# Mutating a minibinder against a Bosea peptidase

The target is a Peptidase S24-like family protein from Bosea.

Target sequence: MHLSPVFMGPIVMLPLYRKPVCAGFPSPADDHLDSPIDLARTLIRNPPATFIMRVAGDSAIDVGIFDGSLVTVDRSLMPRDGDAVVVDVNGERSVKVFKLSGGRSSLAFGNRRYPAYEPGPDAEIEIFGVITNAVRRFRP

Starting minibinder sequence: MSSIDDFPKDDPDAGLEWLKENRDKGIRIKSKDGEVIEIFSSPENLLIVLMRIDFDEAEVSLVKKN

This is the structural model for those sequences.
């Protein structure tokens, strides 16, 4: 699976309110109601540490990441068991699932059709960041 | 069976629990402009989207992962 950065502006504009509409009663009408808001601004909680990347390949489909997906990657987060992460292995960037069991961490493919992930004993592994969202776009 | 129509829009705590019960699913959004997207994320992030979406301007449904 390969990733490439996306540097363009808003990813997708959706009919989102700036504030939740669910607060038991609608908020009073204000200047923010009915304005379209970029999906990225809604889903990205830490913009200075977050990168948007396009994914190629199918090694993470079991975690909702498909060929052509856009992912948001937060470099400020520590990975938890089950998180999808962007890793650099010998300078090659890819998506893996972070596993933590018994105080030991490891990486796995997020696709049950793939064999066990076995980087060589000398592999240089660096976690770039934690994937917080995966979004993919379809033609109507 | 679960449908987005069952999502408790007016109660964030119930909404989060509903999303946790549907953790194996993402959401699909079709806007009136014809844009169709699917989002896979944590229950907490999906809650943020669902609490802000204008259901009169978009069709929303659940979608399975692989």
């Amino acid at each position: 699976m390969h990733l490439s950065p996306v540097f363009m502006g808003p990813i997708v504009m959706l009919p989102l309110y700036r504030k939740p509409v669910c607060a038991g009663f609608p908020s009073p009408a204000d200047d923010h109601l009915d304005s379209p808001i970029d999906l990225a601004r809604t889903l990205i909680r830490n913009p200075p540490a977050t990168f948007i990347m396009r994914v190629a390949g199918d090694s993470a489909i079991d975690v909702g990441i498909f060929d052509g997906s856009l992912v948001t990657v937060d470099r400020s987060l520590m990975p938890r068991d089950g998180d999808a992460v962007v890793v650099d292995v010998n300078g090659e960037r890819s998506v893996k699932v972070f596993k933590l069991s018994g105080g030991r961490s490891s990486l796995a493919f997020g696709n049950r059709r793939y064999p066990a992930y076995e980087p060589g004993p000398d592999a240089e592994i660096e976690i770039f960041g934690v994937i917080t969202n995966a979004v993919r776009r379809f033609r109507p | 069976m679960s449908s987005i129509d069952d999502f408790p829009k007016d109660d964030p705590d119930a909404g989060l629990e509903w999303l946790k019960e549907n953790r194996d699913k993402g959401i699909r959004i079709k806007s009136k402009d014809g844009e169709v997207i699917e989002i896979f994320s944590s229950p907490e992030n999906l809650l943020i989207v669902l609490m802000r979406i204008d259901f009169d301007e978009a069709e929303v449904s659940l979608v399975k992962k692989n």

All structures and outcomes here are computed predictions, and none comes from an experiment.

## Candidate 1: E35T+E38Y

Binder strand residues E35 and E38 form salt bridges with target R137 and R136, respectively. What happens when both become neutral?

Prediction: Computed binding goes down, and the binder cannot be placed reliably. Losing the attraction to the arginines is a likely cause. The starting design remains the parent sequence.

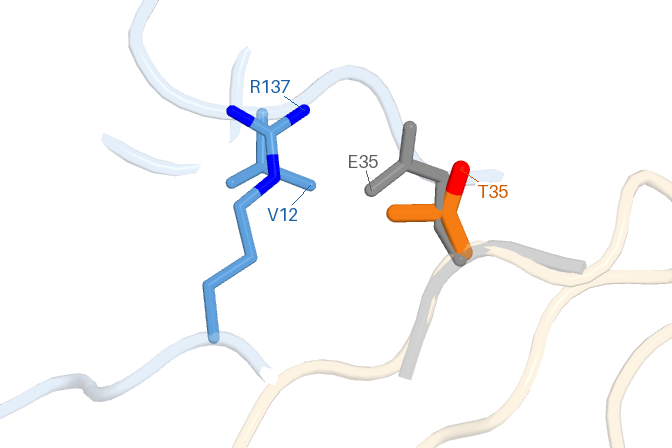
E35T, overlaid on the parent's pose near target V12 and R137, with the old side chain gray, the new one orange and target residues blue. Each close-up shows one of several predicted models, with close polar atoms joined by dashes; the text follows the consensus of the predictions, so the two can differ.

## Candidate 2: E38R+S41N

Binder E38 pairs with target R136, while loop residue S41 hydrogen-bonds to target N133 and the T132 backbone. How do arginine and asparagine compare?

Prediction: The modelled interaction gets weaker, with no trustworthy pose. Charge repulsion at 38 or crowding at 41 could be responsible.

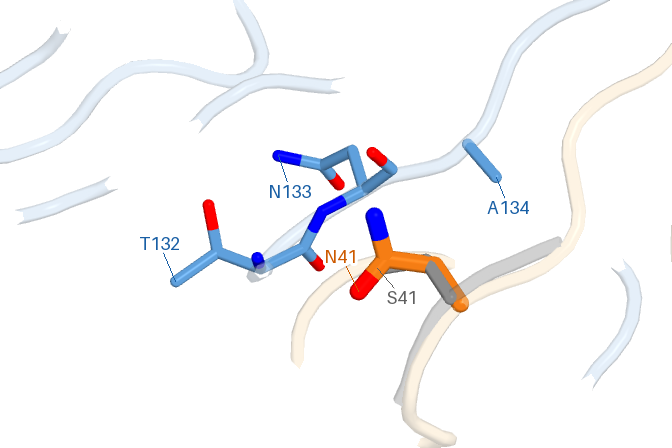
S41N, overlaid on the parent's pose near target T132, N133 and A134.

## Candidate 3: S31L+I48D

S31, on the binder's first strand, grazes target P15. I48, on its second helix, grazes target T42 and R45. What do leucine and aspartate do here?

Prediction: Predicted affinity is higher, and both mutations enter the parent sequence. L31 rests against target L14 and P15, D48 forms a salt bridge with target R45, and binder E44 gains a backbone hydrogen bond to that arginine. Nonpolar packing and charge pairing may both contribute.

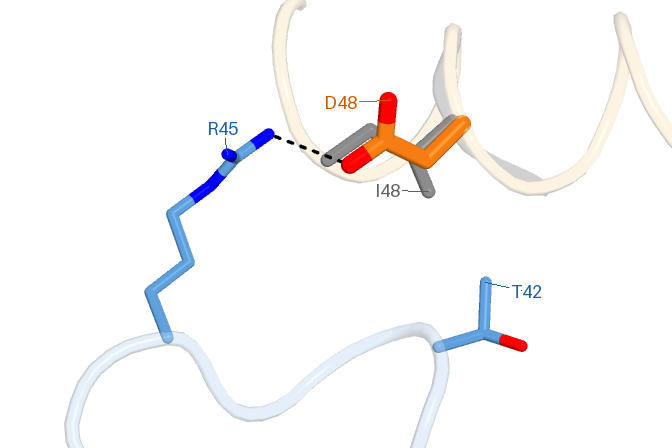
I48D beside target T42 and R45.

## Candidate 4: K30F

K30, on the binder's first strand, has no lasting contact with the target. Does phenylalanine there make a difference?

Prediction: Computed binding goes up sharply, and K30F is carried forward. F30 only brushes target Y17. Binder E38 gains packing against target R136, while contacts with target L16 and D62 are lost. These changes do not explain so large a gain.

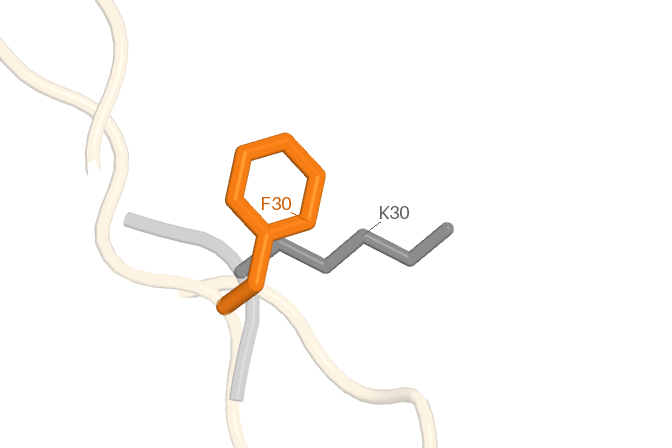
K30F, with no target residue near enough to draw.

## Candidate 5: V36F+A58P

Binder V36 shares a backbone hydrogen bond with target F138 and nestles against F138 and P140. Binder loop residue A58 skims target Y17. What follows from phenylalanine and proline?

Prediction: This candidate is expected to be a much weaker binder. F36 keeps the F138 contacts but loses P140, and binder E38 stops packing against target R136. New contacts with target Y17 apparently cannot compensate. The ring may fit poorly, though proline could share the blame.

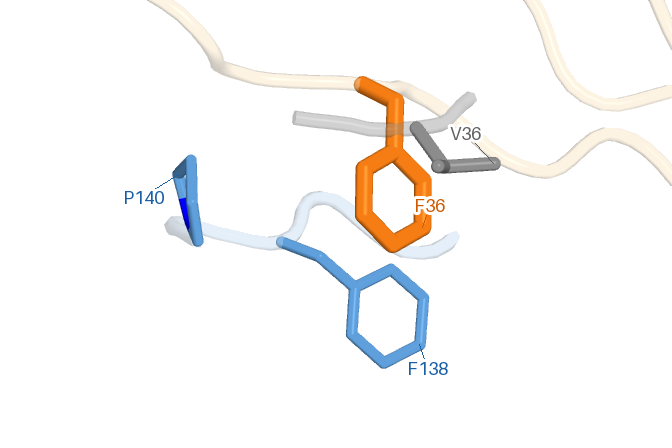
V36F beside target F138 and P140.

## Candidate 6: E44Y+N66S

Binder helix residue E44 bonds through its backbone to target R45, and the terminal N66 lightly touches target I61, D62 and R112. What if they become tyrosine and serine?

Prediction: Predicted affinity is far lower. Y44 retains the backbone bond, and S66 makes no stable contact. Such small differences leave the drop unexplained.

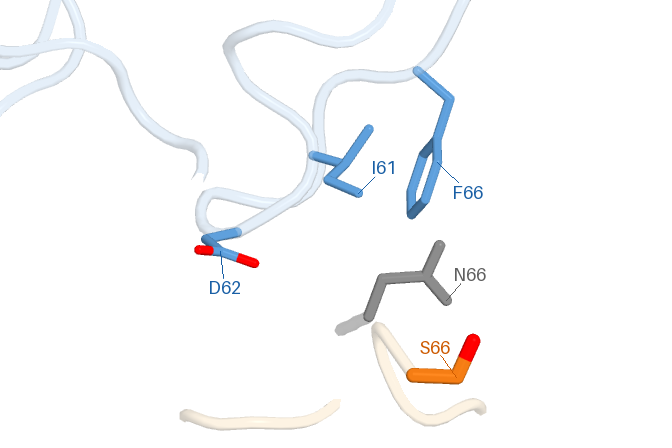
N66S with target I61, D62 and F66.

## Candidate 7: V36Y

Binder V36 lies against target F138 and P140. How does tyrosine fare in its place?

Prediction: The modelled interaction gets much weaker. As with phenylalanine, the P140 contact disappears, along with binder E38's packing against target R136. An aromatic ring is probably too bulky for this strand position.

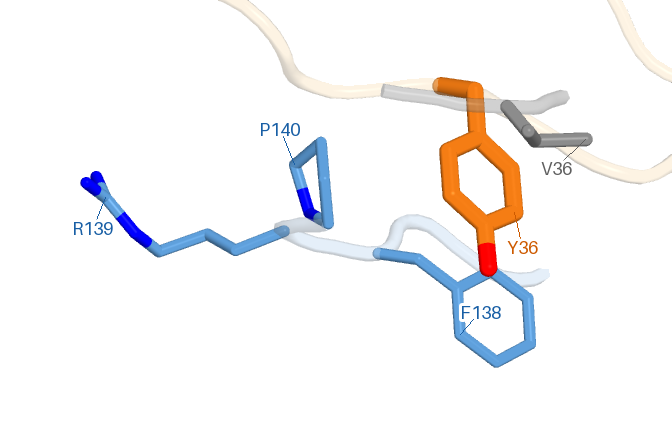
V36Y beside target F138, R139 and P140.

## Candidate 8: R52E

Binder helix residue R52 just reaches target I37, D38 and T42. What does reversing its charge do?

Prediction: Computed binding is about level, so the parent sequence stays. E52 hydrogen-bonds to target T42, and binder K32 pairs with target D34. New polar contacts may only repay the cost of shedding water.

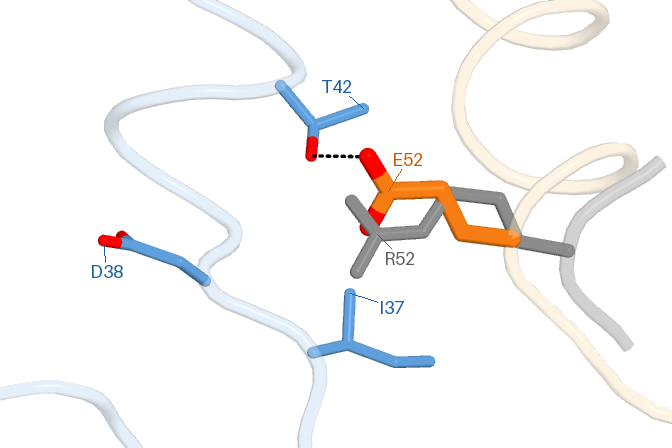
R52E near target I37, D38 and T42.

## Candidate 9: E35R

Binder E35 now lies against target R137 and R139, forming salt bridges with both. What does a charge reversal do here?

Prediction: The candidate is far inferior by the score. The bridges vanish, R35 sits near target R137, and binder V36 and E38 lose some packing. Repulsion between positive charges is the likely cause.

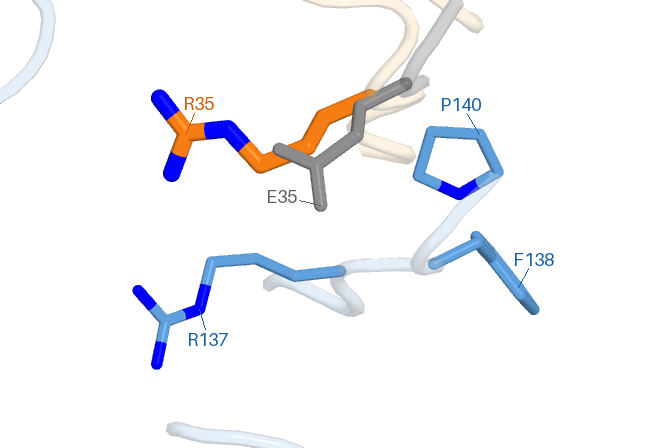
E35R near target R137, F138 and P140, with the old binder overlaid on the new pose.

## Candidate 10: E57W

Binder loop residue E57 shares a backbone hydrogen bond with target R18. How does the loop respond to tryptophan?

Prediction: Computed binding goes down steeply. W57 leans on target H32 and L33, but the backbone bond is gone, as is binder V36's contact with target P140. The large ring may pull the loop out of alignment.

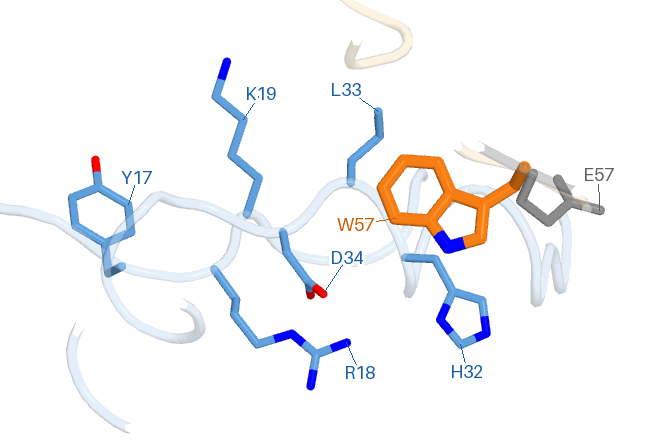
E57W among target Y17, R18, K19, H32, L33 and D34.

## Candidate 11: S41N

Binder S41 hydrogen-bonds to target T132 and N133. What does asparagine do without an accompanying mutation?

Prediction: Predicted affinity is much lower, and no reliable pose emerges. The larger side chain may not fit, and S41N could by itself account for the loss in candidate 2.

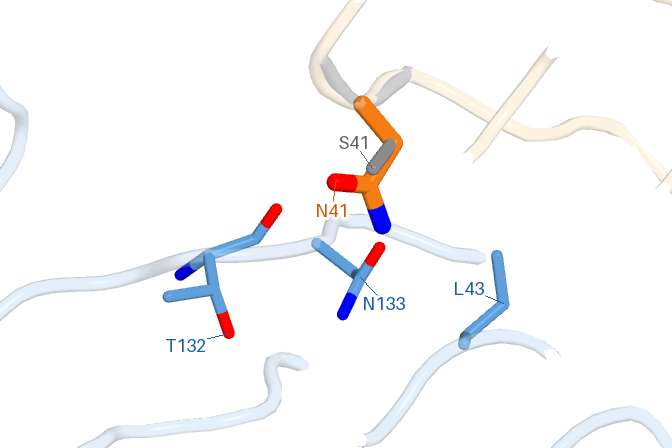
S41N, overlaid on the parent's pose near target L43, T132 and N133.

## Candidate 12: R52Q+E57K

Binder R52 grazes target I37, D38 and T42, while binder E57 bonds to the backbone of target R18. What do glutamine and lysine change?

Prediction: The modelled interaction gets stronger, and this becomes the parent sequence. Q52 meets target I37 and hydrogen-bonds to T42, while K57 pairs backbones with target K19. Binder F30 and K32 gain backbone bonds to target Y17 and P15, and binder L31 reaches target R137. Better backbone pairing may explain the gain, but neither mutation can take sole credit.

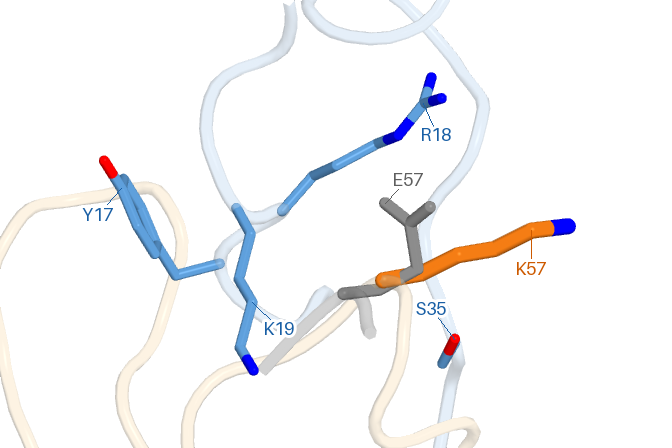
E57K with target Y17, R18, K19 and S35.

## Candidate 13: D6P+S41A

Binder loop residue D6 has no persistent target contact, whereas S41 bonds to target T132 and N133. What is the effect of proline and alanine?

Prediction: Predicted affinity is essentially unchanged, and neither mutation is kept. P6 still lacks a stable contact, and A41 trades hydrogen bonds for packing against target N133. Packing is also gained at target G64 and lost at R136, so the changes may balance.

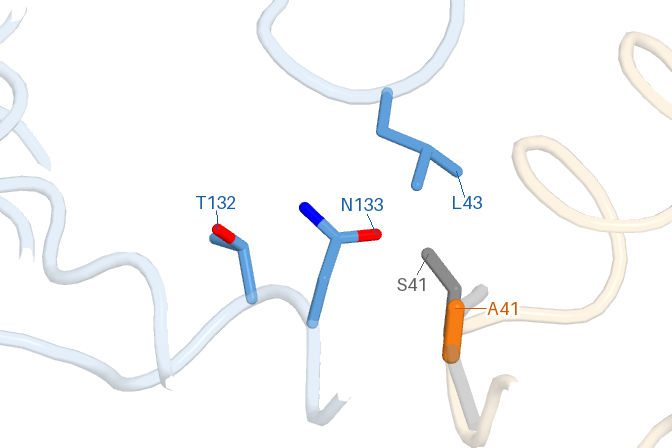
S41A near target L43, T132 and N133.

## Candidate 14: S3D

S3, near the binder's N-terminus, does not consistently touch the target. Does a negative charge there matter?

Prediction: Computed binding holds steady, and the parent sequence stays. D3 finds no lasting partner either, which probably explains the result.

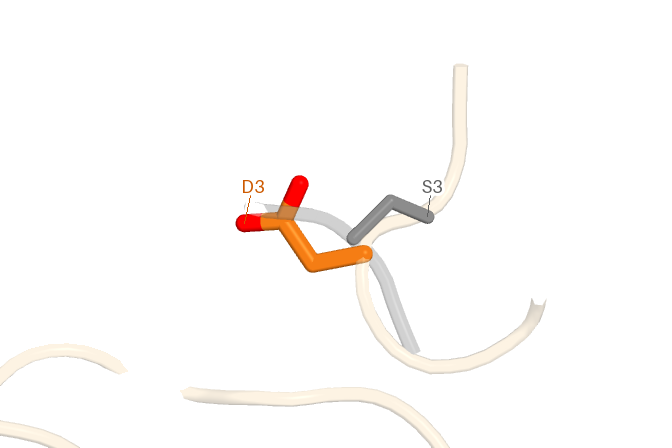
S3D, with no target residue close enough to show.

## Candidate 15: S41A

Binder S41 offers its hydroxyl at target T132 and N133. What happens when only that group is removed?

Prediction: The candidate roughly ties by the score and is not adopted. A41 again rests on target N133. Set beside S41N, this suggests that small size matters more here than hydrogen bonding.

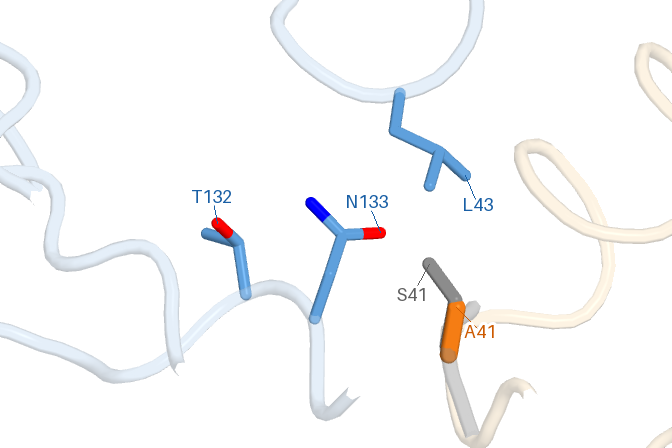
S41A beside target L43, T132 and N133.

## Candidate 16: E35D+S41A

Binder E35 lies along target R137, F138 and R139, with a salt bridge to R137. Binder S41 bonds to target T132 and N133. What if both side chains shrink?

Prediction: The modelled interaction is about as strong as before, and the parent sequence is retained. D35 loses target R139 but keeps F138 and the R137 bridge, while A41 contacts target N133. Charge seems more important than length at 35.

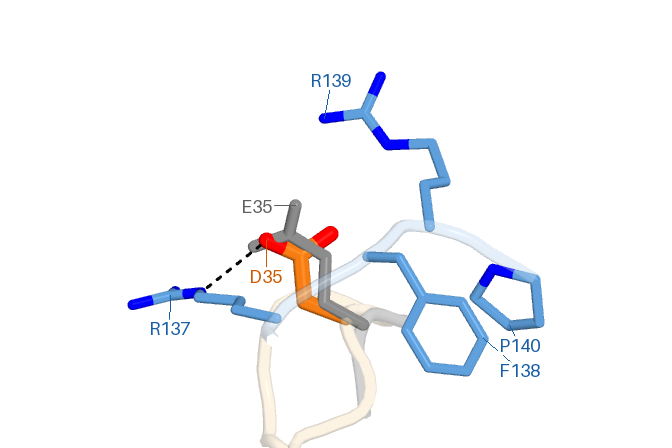
E35D with target R137, F138, R139 and P140.

## Candidate 17: L31T

Binder L31 presses against target R137. How does a smaller, polar threonine compare?

Prediction: The result is expected to be a far weaker binder. T31 only skims target P15 and L16. Binder D33 loses its bridge to target R137 and binder E35 its contact with target F138, although binder K57 gains target L33. Leucine's nonpolar bulk probably helps seat this region.

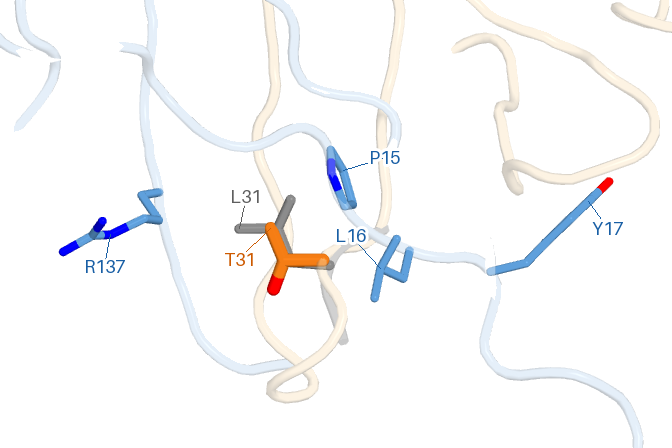
L31T near target P15, L16, Y17 and R137.

## The resulting design: K30F+S31L+I48D+R52Q+E57K

Candidate 12 is the best overall, with a confidently modelled interface and much higher predicted affinity than the start.

Final sequence: MSSIDDFPKDDPDAGLEWLKENRDKGIRIFLKDGEVIEIFSSPENLLDVLMQIDFDKAEVSLVKKN

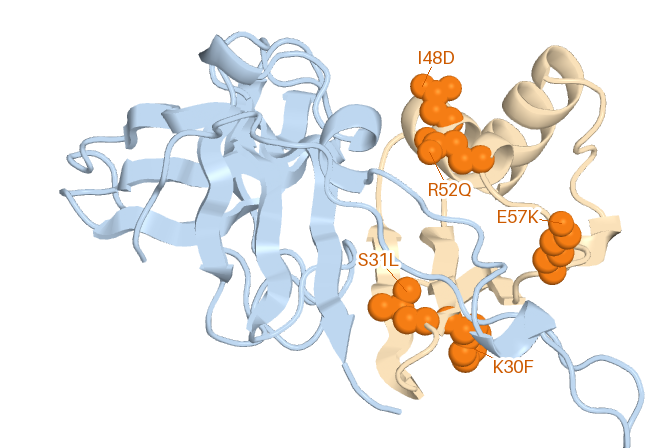
The final complex, with the target pale blue, the binder pale orange and side chains that differ from the start as orange spheres.

## What this target wants

The predictions favor a binder strand whose V36, E38 and F40 pair backbones with target F138, R136 and A134. Acidic side chains suit the neighboring arginines: glutamate or aspartate at binder position 35, and probably glutamate at 38, which is never mutated alone. The favored binder also has compact valine at 36, small serine or alanine at 41, leucine at 31 and, for unclear reasons, phenylalanine at 30.

On the binder helix, the favored design places D48 against target R45, nonpolar V49 against target L39 and L43, and Q52 by target I37 and T42. Binder positions 30, 32 and 57 add backbone bonds along target P15 to K19. Support for D48, Q52 and K57 comes only from paired mutations.

The predictions argue against positive charge at binder position 35, aromatic rings at 36, asparagine at 41, threonine at 31 and tryptophan at 57, as well as the combination E44Y+N66S.